# Substitutions in a minibinder against a DUF3168 domain-containing protein

A tryptophan on a β-strand, near a histidine and a tyrosine, was the most distinctive residue of the binding site on the target, a DUF3168 domain-containing protein from Alphaproteobacteria. The starting design was a 63-residue minibinder with three helices.

Target sequence: MDASWPVQKALFSVLDAALECDVHDNVPSNAQMPYVVIGDDTQVPEDTKTSLGFGVTVTLHVWSDASDGRREAKQLLGEIYGVLHDADLTIDGMDAISCRFEFSETIPDVDDRLTHGVARYRIGADKVA

Starting binder sequence: GSSSSSSEEEEEIELALIILYFIVREKGRRGELPPPVVRRIMSQIVDRLASSPLWDIFRALVR

All structures were predicted, and each effect described here reflects a computed score for the interface rather than a measurement.

In the starting model, binder helix 2 lay across the target's strands, with its R39 and S43 meeting the tryptophan, target W63, and its V46 and D47 meeting target H61. Helix 3 covered target F103, E105 and I107, while helix 1 reached target V110 in a loop. Every substitution was made in the binder, and each mutant was built from and compared with the running best.

(1) M42I, in helix 2, left the score essentially unchanged and was not kept. Methionine had rested against target V110, whereas the shorter isoleucine only grazed target H116. Binder S43 lost its hydrogen bond to target W63, which may have been offset by a new contact from binder V62 to target P108 and a salt bridge from binder R63 to target E105.

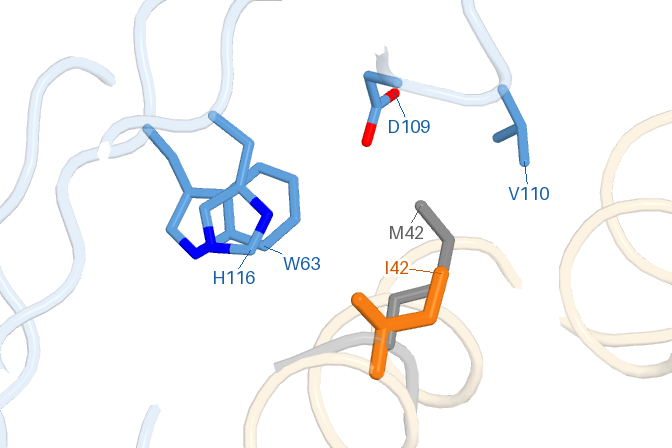
M42I, with the old side chain in gray, the new one in orange, and target W63, D109, V110 and H116 in blue. In every panel, a dashed line is a polar contact in that particular model; the text counts only contacts that most of the models share.

(2) S51G, in the loop after helix 2, was predicted to improve binding and was carried forward. Serine had only brushed target R120, and glycine made no lasting target contact, although binder V62 gained one with target P108. Glycine permits backbone angles that other residues disfavor, so the benefit may have come from an easier turn between the helices.

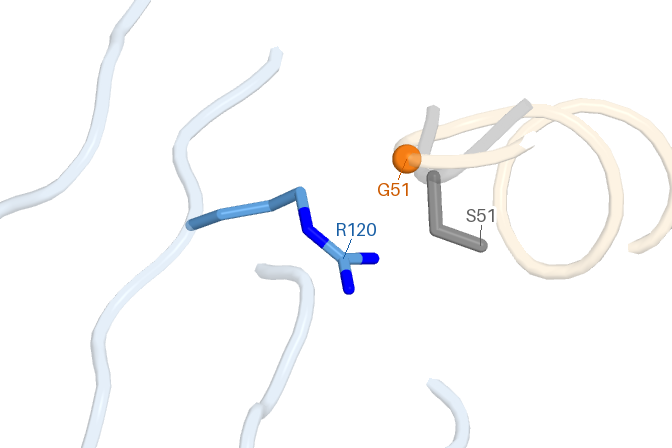
S51G beside target R120.

(3) P36H, near the start of helix 2, was superior by the score and entered the running best. Histidine lay against target S29, as proline had, and the contact between binder V62 and target P108 disappeared. These contacts did not explain the gain.

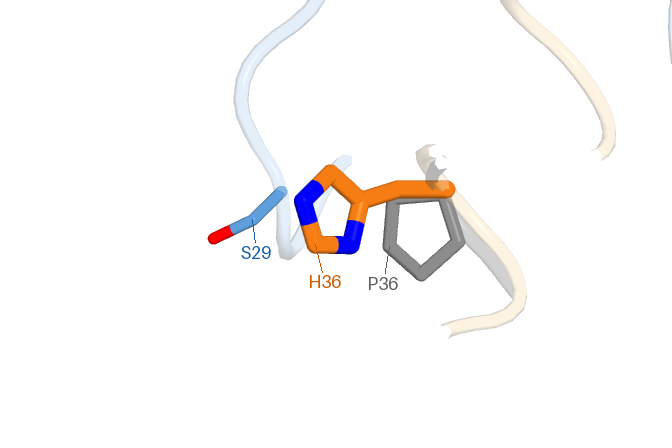
P36H beside target S29.

(4) R39I, in helix 2, was predicted to impair binding and was set aside. Both side chains lay against target M33 and W63, and isoleucine also reached target L114, but it could not reproduce arginine's hydrogen bond to target Y35. In this background, that loss apparently outweighed the added packing, which included binder D47 against target H61 and binder V62 against target P108.

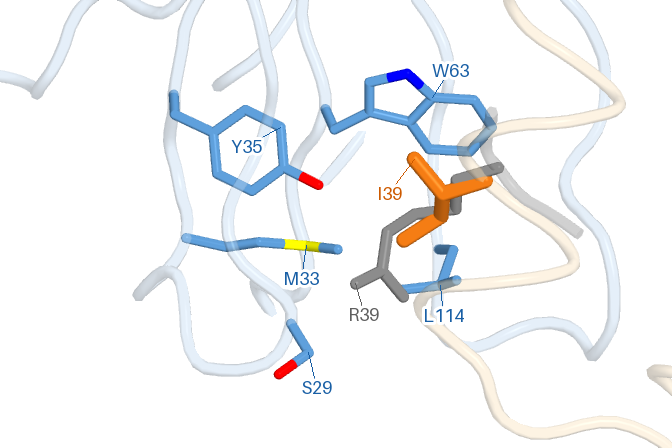
R39I among target S29, M33, Y35, W63 and L114.

(5) With Y21D, in helix 1, the design was far inferior by the score, and tyrosine was retained. The ring had made only marginal contact with target I107 and H116, yet the mutant could not be placed reliably on the target. Tyrosine may have supported the binder's fold, or a charge may have been costly so close to a nonpolar surface.

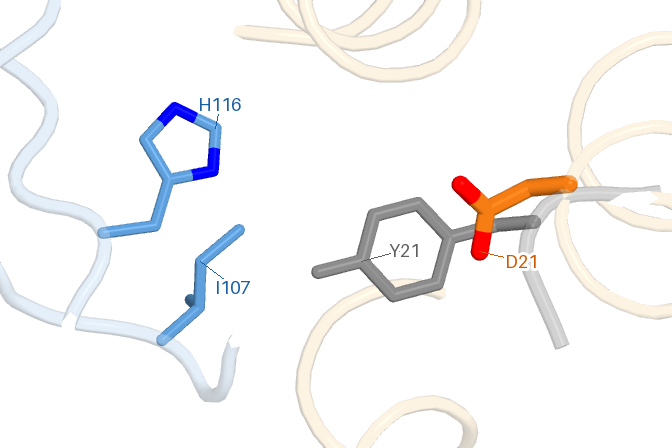
Y21D near target I107 and H116.

(6) The helix 2 substitutions H36E, R40P, M42W and D47I together were predicted to impair binding greatly and were discarded. No dependable binding arrangement emerged. Binder D47 had formed hydrogen bonds to target H61 and the backbone of target D40, which an isoleucine side chain cannot make. Proline could also have distorted the helix, and tryptophan could have crowded the interface, but the effects were not separable.

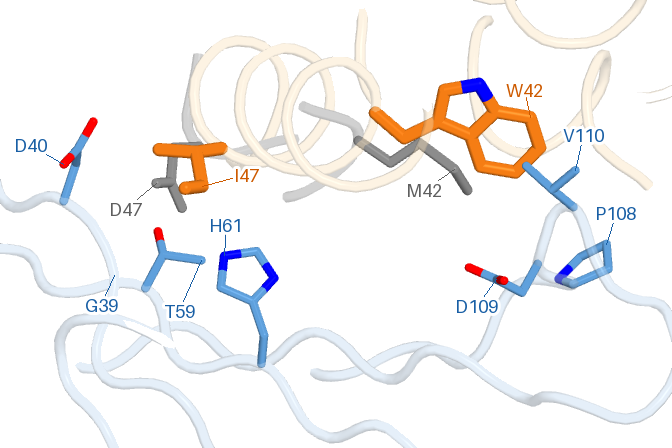
D47I and M42W with target G39, D40, T59, H61 and P108 to V110.

(7) The loop substitution G51N was inferior by the score, so glycine stayed. Asparagine reached target T42 and binder D47 settled against target H61, but binder A50 no longer packed against target R120. With both serine and asparagine ranking below glycine, backbone freedom seemed more useful here than a polar side chain.

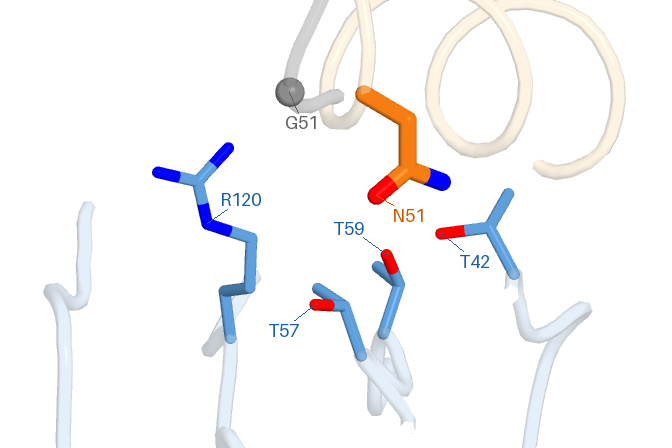
G51N with target T42, T57, T59 and R120, the old binder superimposed on the new pose.

(8) W55F, in helix 3, impaired predicted binding and was not adopted. Phenylalanine preserved the contact with target F103, while binder R25 lost its contact with target V110. The smaller ring presumably covered this nonpolar patch less fully than tryptophan did.

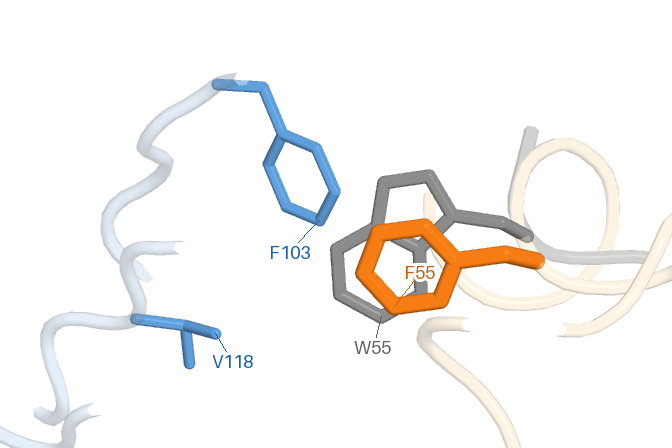
W55F beside target F103 and V118.

(9) A mutant combining R25Y and R29M in helix 1, M42H in helix 2 and A50D in the following loop was far inferior by the score and was dropped. Its position on the target was uncertain. Both arginines had leaned on target V110, in a loop whose aspartates may favor nearby positive charge, and the alanine had fitted against target R120. No single substitution could be blamed.

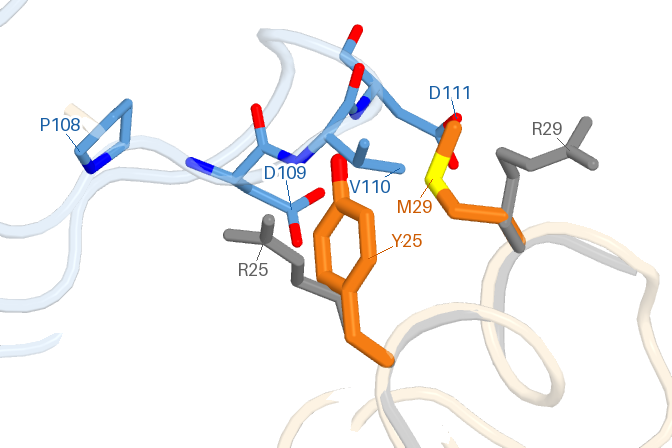
R29M and R25Y with target P108 to D111, the mutant superimposed on the earlier design's pose.

(10) S3D and P34S in loops, together with H36R and R39M in helix 2, greatly impaired predicted binding and were not kept. Neither loop position engaged the target before or after, and binder R36 still met target S29. Binder M39 contacted target M33, W63 and L114 but lacked the hydrogen bond to target Y35. Binder M42 and R63 even gained interactions, so the contacts did not account for the size of the decline.

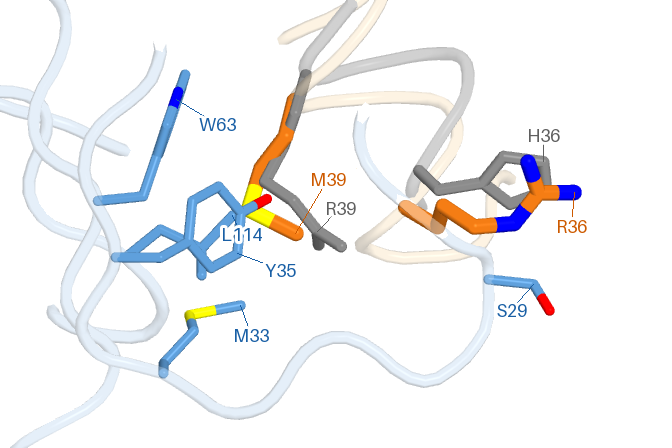
R39M and H36R among target S29, M33, Y35, W63 and L114.

(11) S43T, in helix 2, was predicted to improve binding and gave the new running best. Threonine preserved both serine's packing against target H61 and its hydrogen bond to target W63. Binder R39 additionally reached target L114, binder M42 met target W63, and binder R25 formed a hydrogen bond to the backbone of target D109. The added methyl group plausibly tightened the fit without sacrificing the hydroxyl.

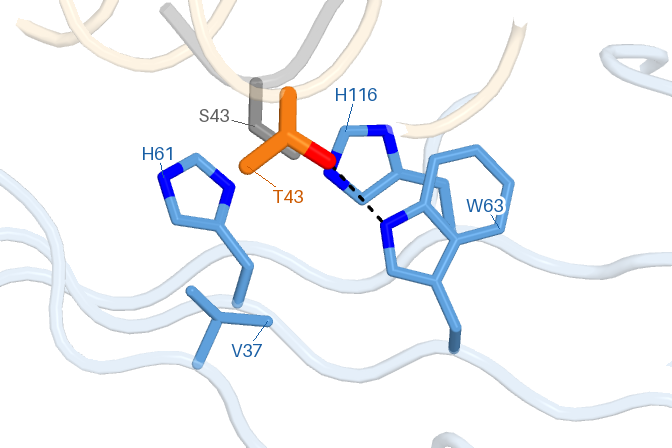
S43T among target V37, H61, W63 and H116.

(12) Y21E, R39K, D47Q and V62S, spread over all three helices, produced a far inferior score and were rejected. The complex could not be modelled with confidence. The substitutions altered the hydrogen-bond partners of target Y35, D40 and H61, removed a nonpolar partner of target I107, and again put an acid at binder position 21. Any of these could have contributed.

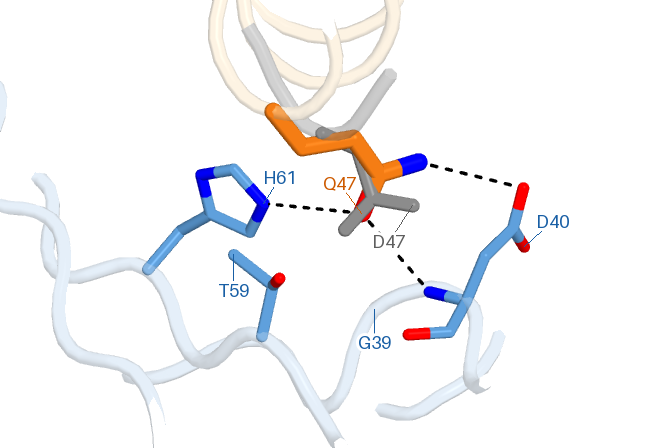
D47Q with target G39, D40, T59 and H61.

(13) K27R in helix 1, H36S and R48I in helix 2, and A50P in the loop were predicted to impair binding severely, and the running best stood. No reliable placement was found. Binder K27 and R48 had had no regular target partners, while binder H36 had touched target S29. The backbone of binder A50 had formed a hydrogen bond to target R120, a geometry that proline might have disturbed, although this was not tested alone.

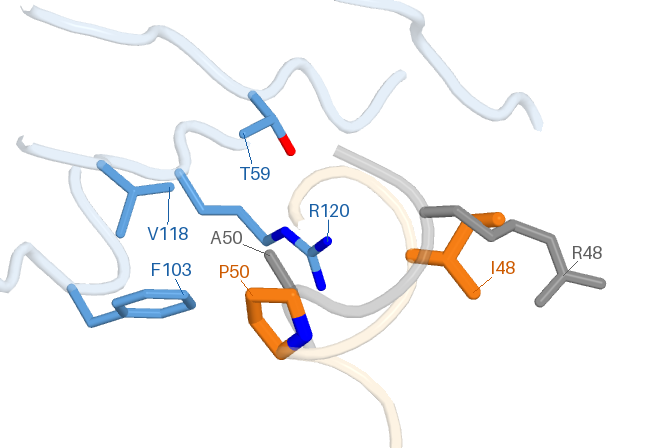
A50P and R48I with target T59, F103, V118 and R120.

(14) M42F, in helix 2, was inferior by the score, and methionine remained. Methionine had spanned target W63 and V110, whereas phenylalanine kept only the tryptophan contact. A rigid ring appeared to suit this space less well than either methionine or isoleucine.

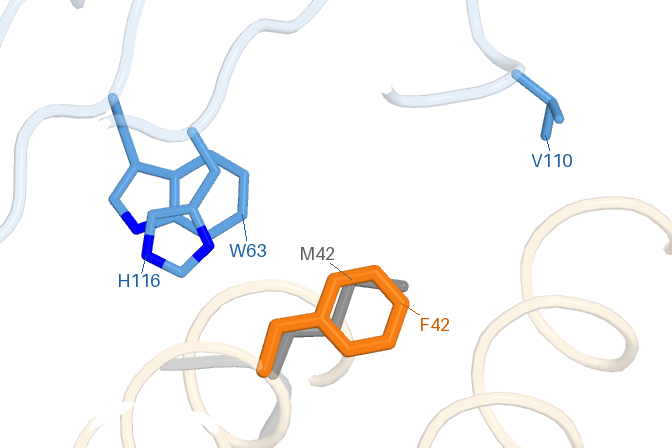
M42F among target W63, V110 and H116.

(15) R59I, in helix 3, made no appreciable difference to the score and was not taken up. Arginine's salt bridge to target E105 gave way to packing against target E105 and I107, and binder W55 also reached that glutamate. The added packing may have balanced the loss of the ion pair, of binder R25's hydrogen bond to target D109 and of binder M42's contact with target V110.

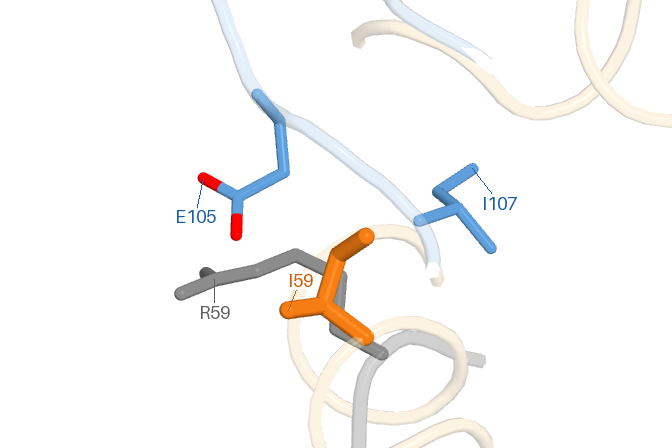
R59I beside target E105 and I107.

(16) At the C-terminus, R63N was neutral by the score, leaving the running best as it was. Arginine had skimmed target P108, and asparagine made similarly faint contact with target R70 and P108, consistent with a peripheral position. Binder R25 again lost its hydrogen bond to target D109 without evident cost.

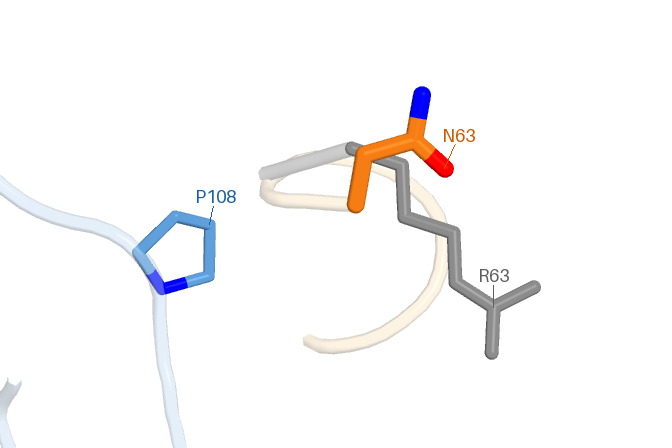
R63N beside target P108.

(17) R25H, in helix 1, was predicted to impair binding and was not retained. Arginine had formed a hydrogen bond to the backbone of target D109; histidine also bonded to that residue and lay against target V110. The decline may have reflected reduced positive charge beside the acidic loop, or the accompanying loss of packing between binder A50 and target R120.

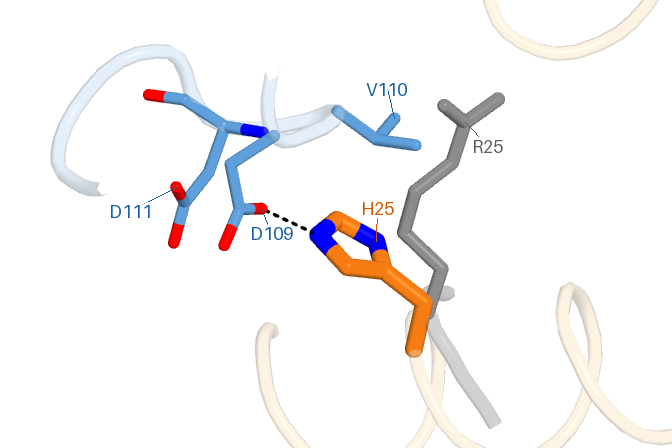
R25H beside target D109, V110 and D111.

(18) S4D near the N-terminus, P35R and R39I in helix 2, and R59I in helix 3 were together superior by the score, and all were carried forward. Binder position 4 remained without a steady target partner. Where proline had made no lasting contact, binder R35 formed a salt bridge to target D111 and lay against target L114, despite the nearby positive charge of target R113. Binder I39 covered target M33, W63 and L114 without the bond to target Y35, and binder I59 traded its salt bridge for packing against target E105 and I107. Because R39I alone had been unfavorable in an earlier background and R59I alone neutral, P35R was a plausible source of the gain, but no mutant isolated it.

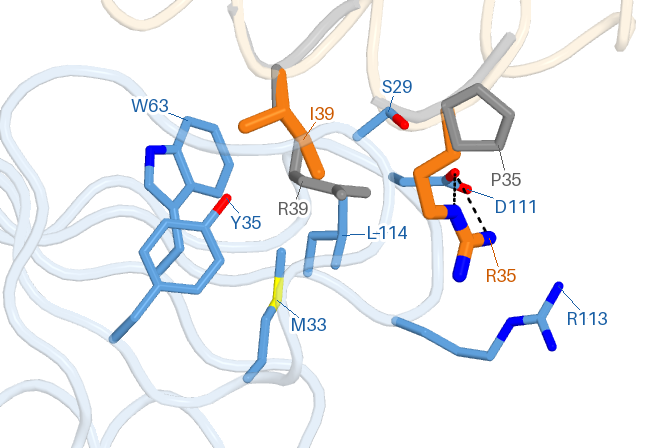
R39I and P35R among target M33, Y35, W63, D111, R113 and L114.

(19) A50L, in the loop after helix 2, was far inferior by the score and was discarded. Leucine reached target F103, but the backbone hydrogen bond to target R120 was lost, and binder W55 lost its packing against target F103, E105 and V118. The larger side chain probably displaced the tryptophan from its patch.

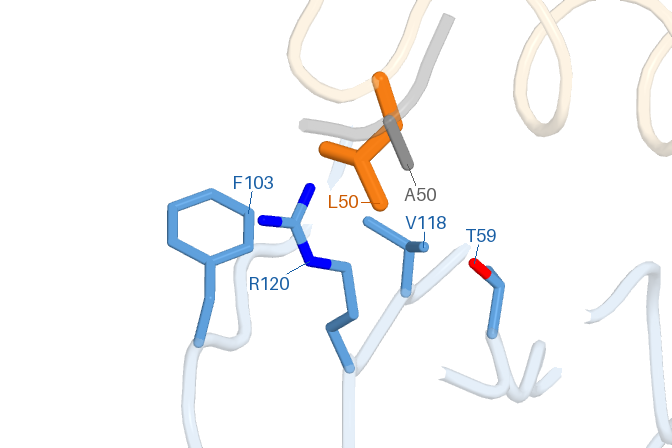
A50L among target T59, F103, V118 and R120.

The best design overall was mutant 18, which carried S4D, P35R, P36H, R39I, S43T, S51G and R59I. It was far superior to the starting design by the score, and its interface was predicted with confidence.

Final binder sequence: GSSDSSSEEEEEIELALIILYFIVREKGRRGELPRHVVIRIMTQIVDRLAGSPLWDIFIALVR

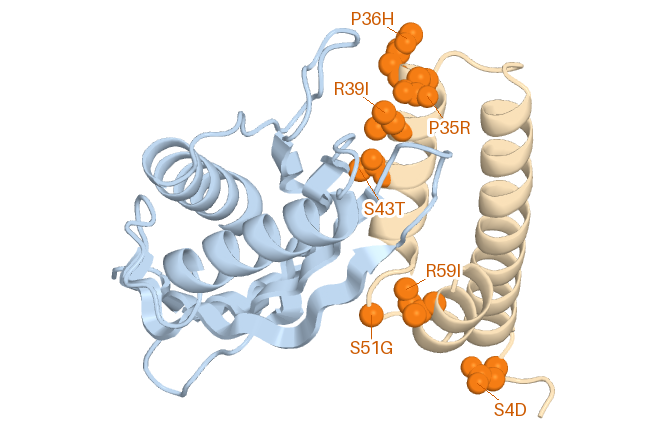
The final complex, with the target in pale blue, the binder in pale orange and the side chains that differ from the start as orange spheres.

The predictions favored a binder whose helix 2 combined packing with hydrogen bonds across target W63 and H61. Threonine was preferred to serine at binder position 43, histidine to proline at 36, and an aliphatic side chain to phenylalanine at 42. Binder V46 supplied central nonpolar packing and binder D47 bonded to target H61 and the D40 backbone, although neither was varied alone. Binder position 39 covered target M33, W63 and L114, with isoleucine favored over arginine only in a combination that also placed binder R35 beside target D111.

On the flanks, the predictions favored tryptophan at binder position 55 against target F103 and arginine at 25 beside the target's acidic loop. Nonpolar binder residues at 58, 59 and 62 surrounded target I107, and the arginines at binder positions 59 and 63 were replaceable. The loop after helix 2 scored best with small residues, alanine at 50 and glycine at 51. The clearest things to avoid, according to the predictions, were a bulky side chain at binder position 50 and an acid in place of binder Y21.